# A helical minibinder against UPF0102 protein B0F89_11286

The starting design is a 94-residue minibinder that lays two helices against its target, the UPF0102 protein B0F89_11286 from Campylobacterota.

Target sequence: MIGKTLSKNKGNLAENKACEFLISQNFKIIEKNFYAKKLGEIDIIAKKNSIYHFCEVKSANDYETAVNNISKSKISKLTRSIDYYLQIKNLNTAYTLDAIIVVDEEITHLENITF

Starting binder sequence: GVAEQVRNIYRTNNDHLRKAQAASERARDKAFARAVLKTLSKANKRKRALVIKALRLRHRGEPLAEIQGALKQAEEVVEFVAAVTSAFEAIVNQ

Predicted complex (target, then binder):
């Protein structure tokens, strides 16, 4: 899975920073880099206060690029991946789709971007 | 800082939206409840756009007053969401 491996490597530093931030905010990290087969990838799955947070990590040196990557088409793909995760884990739980913007050392966590 | 303010805007608004969702599950008039949730969804999209504007202004090094202006507008949207949610809960609980 050369494409999947390369994608993981490109995002590892930003994902590690995002995970460290989430832990500092009392989130529990459930899973990283969950593959929803043909539907795509979920970067971080975390939990706090009985709510599952499915997180998309955005890393860019250019802040405009990081912000612009929160698009309707990406949200739709992530939502389908989340539905798959919930189905195979047999979960009926409250959840959100979040974005975590990592620019240099600054973490901006945008909770529940699909409402 | 700005990052913390943004996180608080999202967290507070999410709390309101969760309350509105719970009220919609209790509502007898399901078409009305769906319309309320659609209105709140549109407000949430506007809040998101204003937060993104603020983050872009900050990145470009614009004056703090302009960044705070955008964030204040986002907070006003959160206040609207809170008011609609409270009114909706009152209607559902009658």
């Amino acid at each position: 899975m050369i494409g999947k491996t390369l994608s993981k490597n490109k995002g590892n530093l930003a994902e590690n920073k995002a995970c460290e931030f989430l832990i500092s905010q009392n989130f529990k990290i459930i899973e990283k880099n969950f593959y929803a087969k043909k539907l795509g990838e979920i970067d971080i799955i975390a939990k706090k206060n009985s709510i599952y947070h499915f997180c998309e990590v955005k890393s860019a040196n250019d802040y405009e690029t990081a912000v612009n990557n929160i698009s309707k088409s990406k949200i739709s793909k992530l939502t389908r991946s989340i539905d798959y995760y919930l189905q195979i884990k047999n979960l009926n739980t409250a959840y959100t789709l979040d974005a975590i913007i990592v620019v240099d050392e600054e973490i901006t966590h945008l909770e529940n971007i699909t409402f | 800082g700005v990052a913390e303010q943004v996180r608080n805007i999202y967290r507070t608004n999410n709390d309101h939206l969760r309350k509105a969702q719970a009220a919609s599950e209790r509502a007898r008039d399901k078409a009305f409840a769906r319309a309320v949730l659609k209105t709140l969804s549109k407000a949430n999209k506007r809040k998101r756009a204003l937060v993104i504007k603020a983050l872009r202004l900050r990145h470009r090094g614009e004056p703090l007053a302009e960044i705070q202006g955008a964030l204040k507008q986002a907070e006003e949207v959160v206040e609207f969401v809170a008011a609609v949610t409270s009114a909706f809960e009152a209607i559902v609980n009658q």

Helix 1 of the binder follows the target's C-terminal stretch, from Glu106 in a strand out to Phe115, and also reaches Phe21 and Ile51. Helix 2 meets the same tail at Ile113 and Phe115, then runs over the target helix carrying Tyr63, Glu64 and Val67. All structures and binding effects described here are computed, with no measurement behind them.

## Helix 1 and the target's C-terminal stretch

The first variant pairs Arg7→Glu with Arg48→Val, and its predicted affinity trails that of the starting design. Arg7, on binder helix 1, rests against the target's Phe21 and His109 and hydrogen-bonds to the Ile107 backbone, while Arg48, on helix 2, bonds to the target backbone at Ile113. The variant cannot be placed reliably, so its contacts are unknown, and neither substitution can be blamed alone.

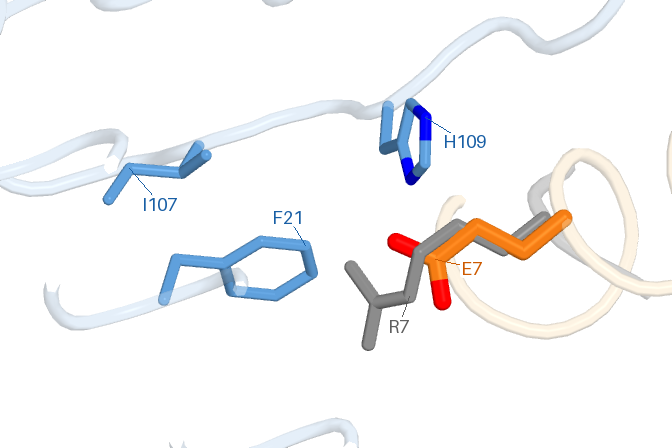
Arg7→Glu near the target's Phe21, Ile107 and His109, with the old side chain gray, the new one orange and target residues blue. These views use one predicted model apiece and draw its polar contacts as dashes; the description keeps to bonds found in a majority of the models.

With Arg11→Tyr, computed affinity for the target decreases. Arg11, on helix 1, forms a salt bridge with the target's Glu111 but also lies near the positive Lys48. Tyrosine's placement is uncertain, though removing the charge plausibly costs more in attraction than it saves in repulsion.

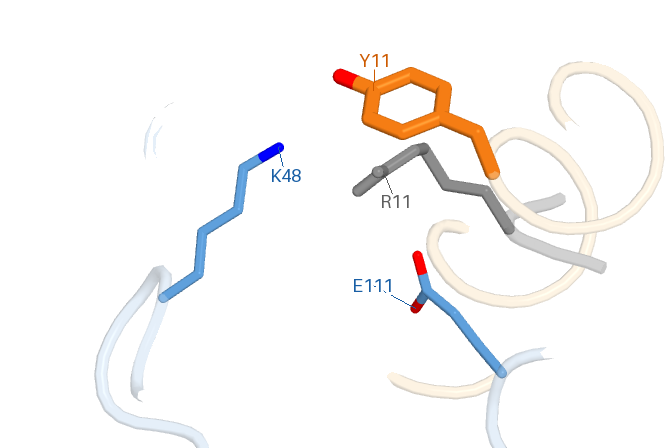
Arg11→Tyr beside the target's Lys48 and Glu111.

All told, the Asn14→His variant is predicted to bind more weakly. Asn14, a turn further along helix 1, hydrogen-bonds to the target's Asn112. No dependable pose emerges for histidine, whose ring may be too bulky to reproduce the small amide's geometry.

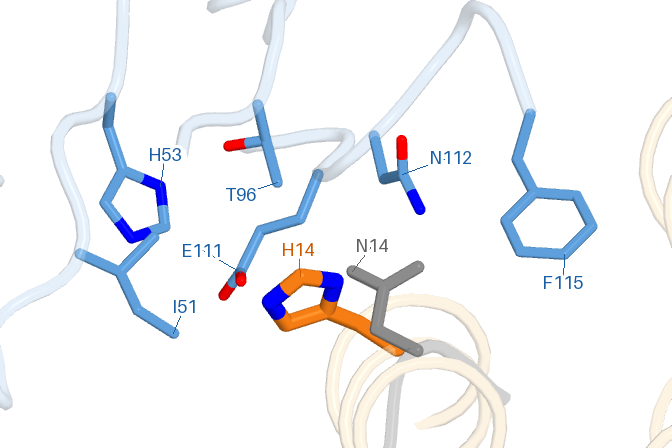
Asn14→His among target residues including Glu111, Asn112 and Phe115.

In terms of modelled binding, Asn14→Lys is a large step backward from the starting design. Lysine could in principle also donate a hydrogen bond to the target's Asn112, but the complex is too uncertain to show one. Taken with histidine, it suggests that this position suits a compact, neutral polar group.

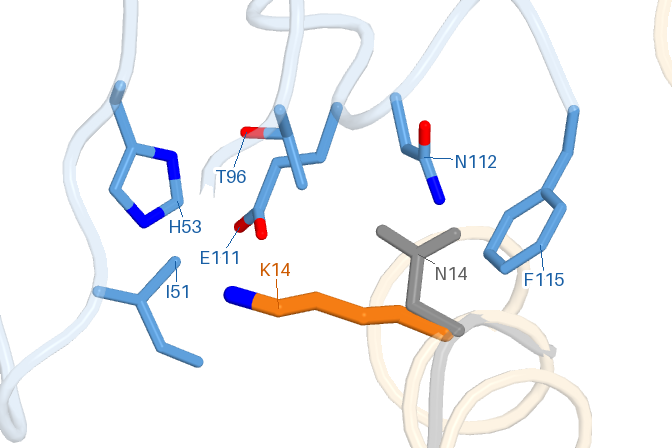
Asn14→Lys, overlaid on the earlier design's pose, near the target's Glu111, Asn112 and Phe115.

The binder with Leu17→Glu is expected to bind far less avidly than the starting design. Leu17 of helix 1 lies against the target's Phe115. The new arrangement is unresolved, but a carboxylate is costly to strip of water and is probably a poor partner for that aromatic ring.

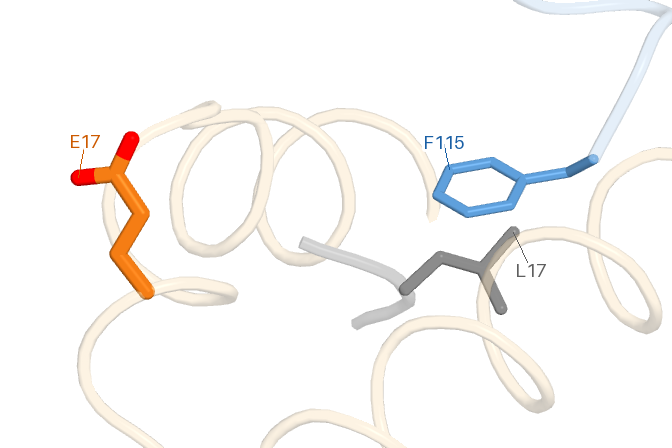
Leu17→Glu, superimposed on the earlier design's pose, with the target's Phe115.

## Aromatic and charged partners of both helices

The predicted affinity conferred by His59→Gln falls below that of the starting design, which is still the best so far. His59, on helix 2, leans on the target's Tyr63. Glutamine cannot be located with confidence; it stays polar but gives up a flat ring, which may matter beside a tyrosine.

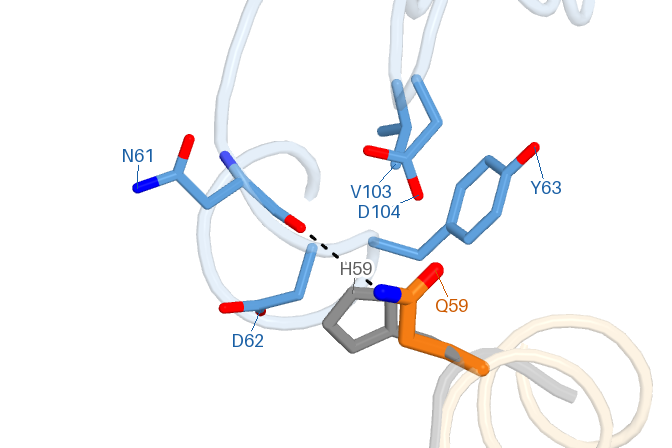
His59→Gln with target residues including Asp62, Tyr63, Val103 and Asp104.

The Arg11→Phe variant's computed affinity drops steeply. Phenylalanine cannot replace the salt bridge to the target's Glu111, and no trustworthy pose shows it doing anything else. Both aromatics tried here lose ground, and the less polar one loses more, as might be expected between the target's charged Lys48 and Glu111.

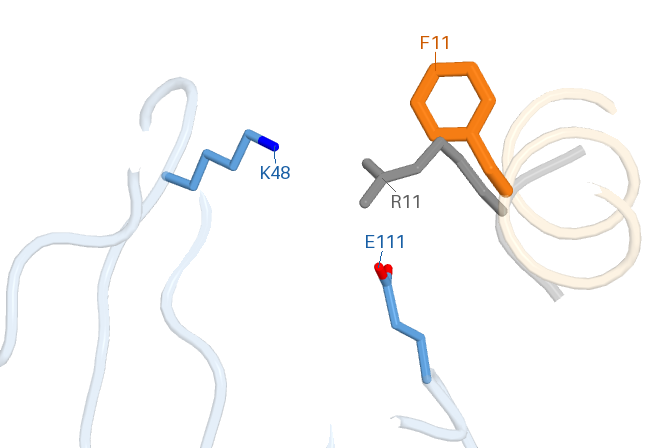
Arg11→Phe with the target's Lys48 and Glu111.

Overall, the Arg56→His variant is predicted to bind much more weakly. Arg56 of helix 2 lies along the target's Glu64, pairs with its charge and hydrogen-bonds to Asn68. Histidine is shorter and mostly neutral, so it probably cannot do the same, although its own contacts remain undetermined.

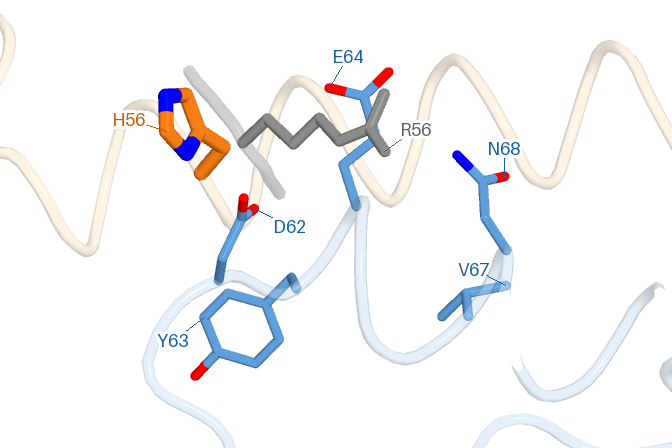
Arg56→His near the target's Tyr63, Glu64, Val67 and Asn68.

For modelled binding, Arg7→Trp is a major setback relative to the starting design. An indole might seem a natural partner for the target's Phe21 and His109, yet the variant finds no convincing pose. Arginine's slender reach and its bond to the target's Ile107 backbone may be hard to imitate with a rigid ring.

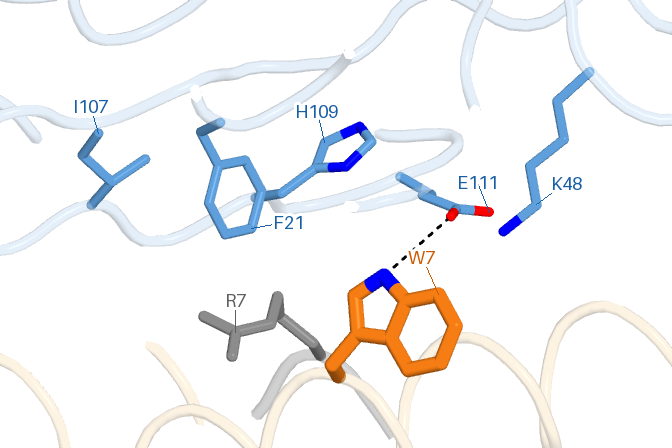
Arg7→Trp among target residues including Phe21, Ile107 and His109.

A binder carrying both Arg11→Lys and Ser41→Ile is expected to bind less avidly than the starting design. Lysine retains the charge that pairs with the target's Glu111, while isoleucine enlarges a helix 2 residue that only grazes the target's Phe115. Without a reliable structure, the contacts do not explain the loss or assign it to either substitution.

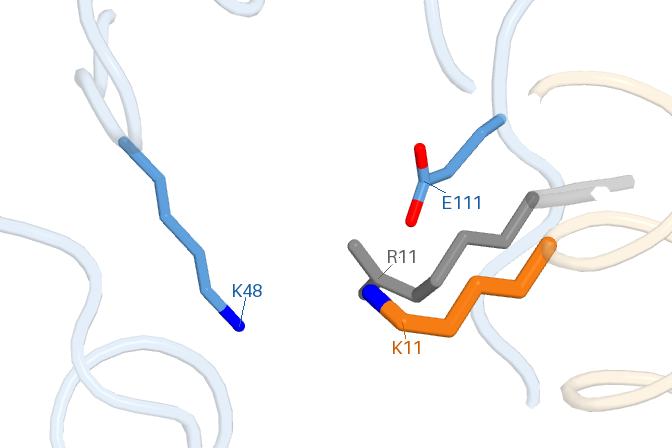
Arg11→Lys next to the target's Lys48 and Glu111.

The computed affinity conferred by Arg18→His trails that of the starting design. Arg18, on helix 1, touches the target's Ile51, presumably through its aliphatic stem. Histidine's position is unclear, but a shorter, stiffer side chain may cover that hydrophobic spot less well.

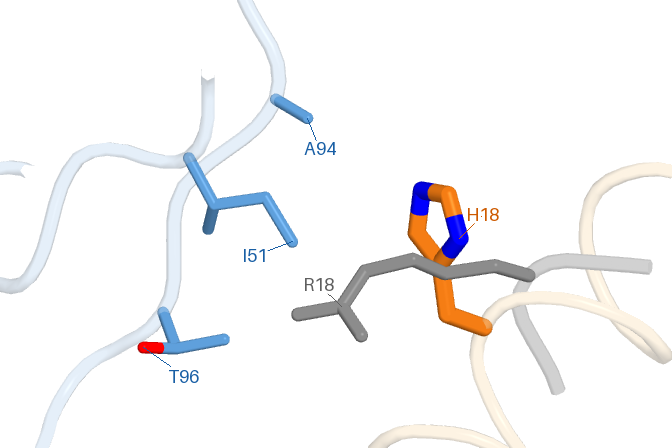
Arg18→His with the target's Ile51, Ala94 and Thr96.

When Ala3→Ser and His59→Tyr are made together, predicted affinity decreases sharply. In the starting design, Ala3 of helix 1 sits against the target's Glu106, and the binder's His59 against Tyr63. Added polarity at the first site or added bulk at the second could be responsible, and the poorly defined complex cannot distinguish them.

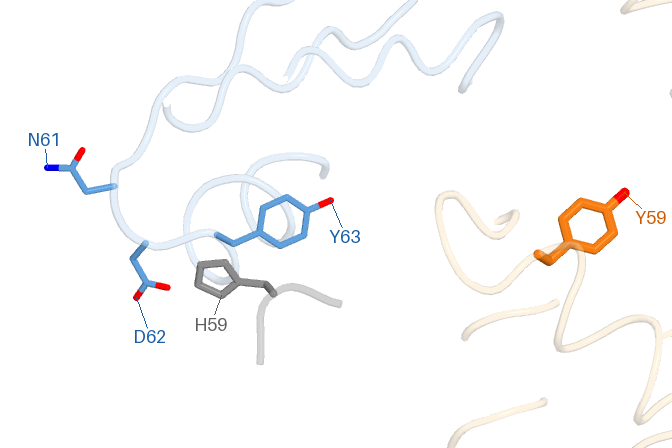
His59→Tyr, laid onto the earlier design's pose, near the target's Asn61, Asp62 and Tyr63.

On balance, the Arg56→Tyr variant is modelled as binding more weakly. It gives up the charge that pairs with the target's Glu64, and no replacement contacts can be assigned. The penalty is smaller than with histidine, but the two results suggest that rings fit this site poorly.

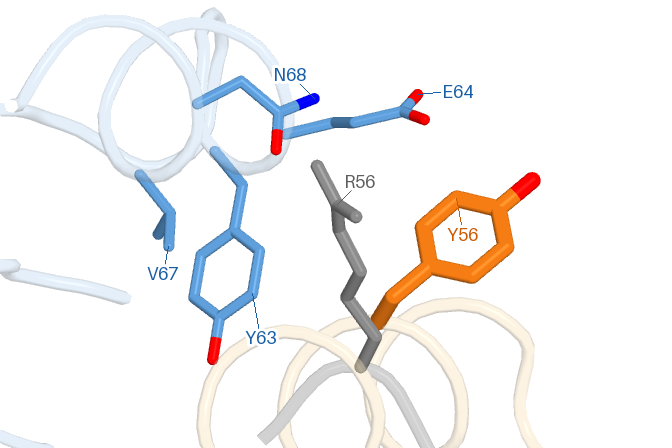
Arg56→Tyr beside the target's Tyr63, Glu64, Val67 and Asn68.

## Around the target's Leu110 and Glu64

In terms of predicted binding, Tyr10→Glu is an improvement over the starting design. Tyr10 of helix 1 rests on the target's Leu110 and Glu111. Glutamate keeps the Leu110 contact and hydrogen-bonds to the backbone of Glu111. Placing one acid near another looks unpromising, but a main-chain NH can donate to a carboxylate whatever the charge of its own side chain, and that bond may underlie the gain.

The interface also shifts. The binder's Asn14 now touches Glu111, its Asn44 bonds to the Asn112 backbone, and its Arg48 meets Leu110. Meanwhile the beginning of helix 1 loosens: Ala3 and Val6 leave the target's Glu106 and Thr108, and Arg7 loses its bond to the Ile107 backbone. This variant becomes the best design so far, and Glu10 is carried forward.

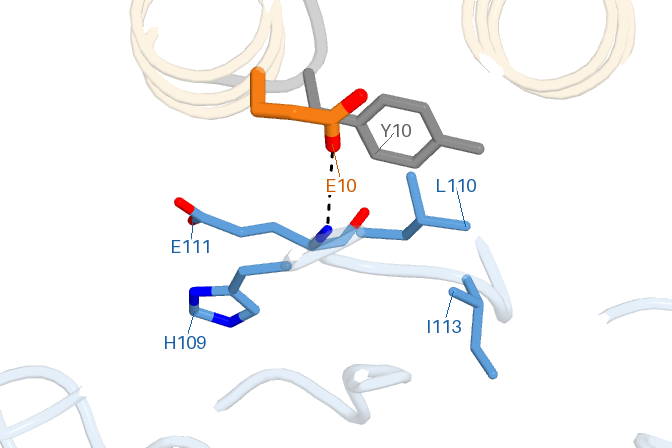
Tyr10→Glu with the target's His109, Leu110, Glu111 and Ile113.

With Arg48→Thr and Arg56→Ser added, the binder is expected to bind far more avidly than the best design so far. Arg48 lies against the target's Leu110 and Ile113 and bonds to the Ile113 backbone, whereas Thr48 merely brushes Leu110. Ser56 replaces a salt bridge to the target's Glu64 with a hydrogen bond, and the binder's Arg60 recovers the salt bridge to Glu64 seen in the starting design.

These contacts alone do not explain so large a gain. Shedding two long, positive side chains may let helix 2 settle more comfortably, though neither substitution is tested alone. Arginine is evidently dispensable at position 56 in this background, so the earlier losses with histidine and tyrosine may reflect shape as much as charge. Both substitutions are kept.

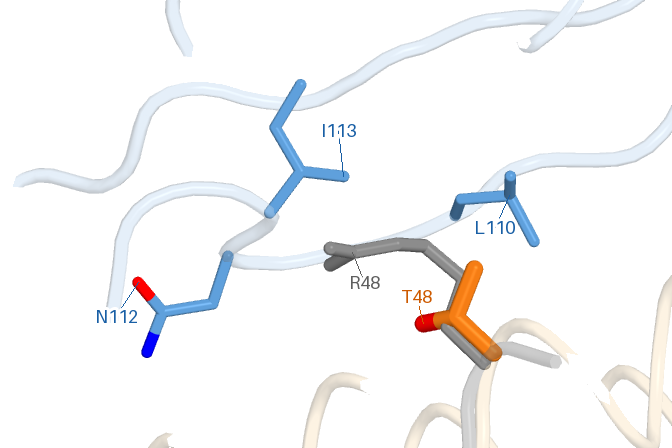
Arg48→Thr near the target's Leu110, Asn112 and Ile113.

The predicted affinity conferred by Glu10→Arg with Arg58→Pro falls far short of that of the best design so far. The first removes the carboxylate that bonds to the target's Glu111 backbone. The second removes a salt bridge to the target's Glu106 and puts proline, which lacks a backbone NH, into helix 2. Either could be damaging, and no credible pose is available to separate them, so neither is retained.

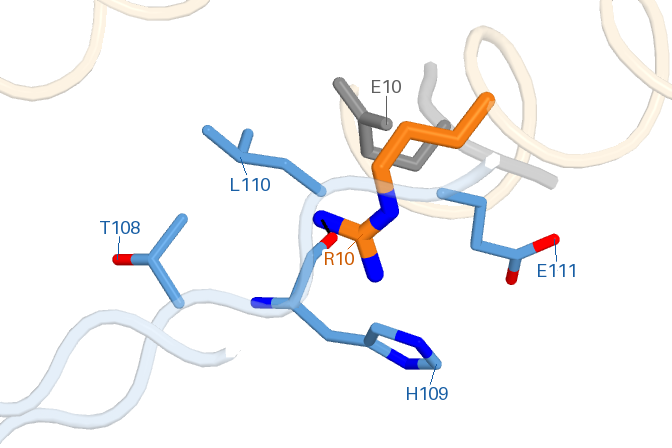
Glu10→Arg alongside the target's Thr108, His109, Leu110 and Glu111.

## The strand surface at the target's Ile51

The Arg18→Met variant's computed affinity increases over that of the best design so far. Methionine preserves arginine's contact with the target's Ile51 and extends it to Thr96, while the binder's Asn14 now nestles against Asn112. A flexible, uncharged chain probably suits this surface better than either arginine or the histidine tried in the starting background. Met18 is kept.

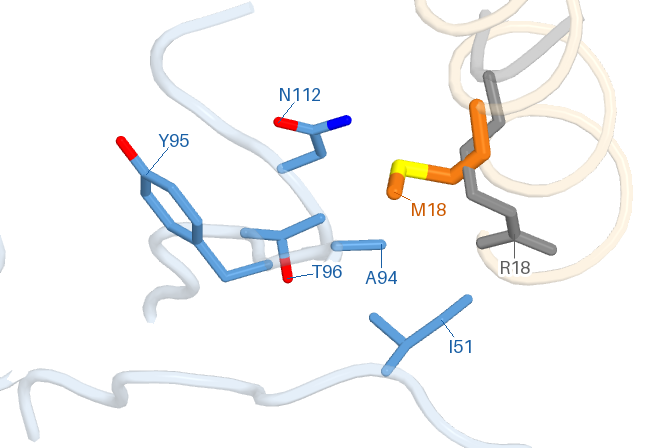
Arg18→Met among target residues including Ile51, Thr96 and Asn112.

## The interface as a whole

The best design overall combines Tyr10→Glu, Arg18→Met, Arg48→Thr and Arg56→Ser. It has a confidently modelled interface and is predicted to bind far more strongly than the starting design.

Final binder sequence: GVAEQVRNIERTNNDHLMKAQAASERARDKAFARAVLKTLSKANKRKTALVIKALSLRHRGEPLAEIQGALKQAEEVVEFVAAVTSAFEAIVNQ

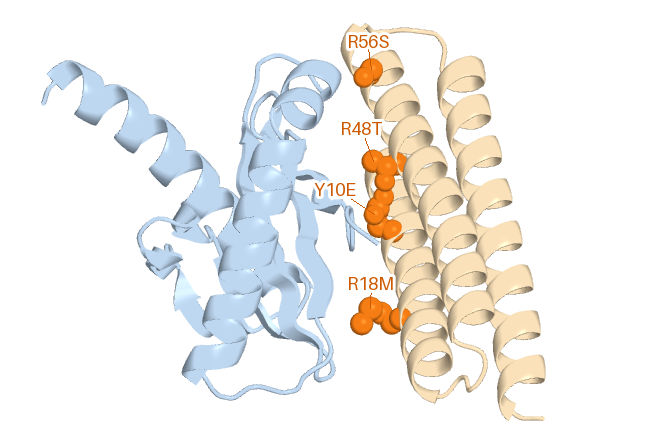
The final complex, with the target pale blue, the binder pale orange and side chains that differ from the start as orange spheres.

On binder helix 1, the predictions favor hydrogen-bonding groups followed by hydrophobic ones. Position 10 suits a glutamate that reaches the target's Glu111 backbone, and position 14 a small amide that bonds to Glu111 and Asn112. Leucine at 17 covers the target's Phe115, methionine at 18 spans Ile51 and Thr96, and arginine at 7 stays against Phe21.

On helix 2, the favored design surrounds the target's Phe115 with Leu37, Leu40 and Ser41, and bonds to the Asn112 backbone through Asn44. The binder's aliphatic Ile52 and Leu55 gather around the target's Tyr63, joined by His59, which also bonds to the target's Asp104. Arginines at 58 and 60 pair with the target's Glu106 and Glu64, while small hydroxyl side chains are preferred at 48 and 56, at least in combination.

The predictions argue against tryptophan at binder position 7, aromatic rings at 11, 18 or 56, larger side chains at 14, an acid at 17 and glutamine at 59. Tyrosine at 59 and proline at 58 also deserve caution, although each appears only alongside another substitution.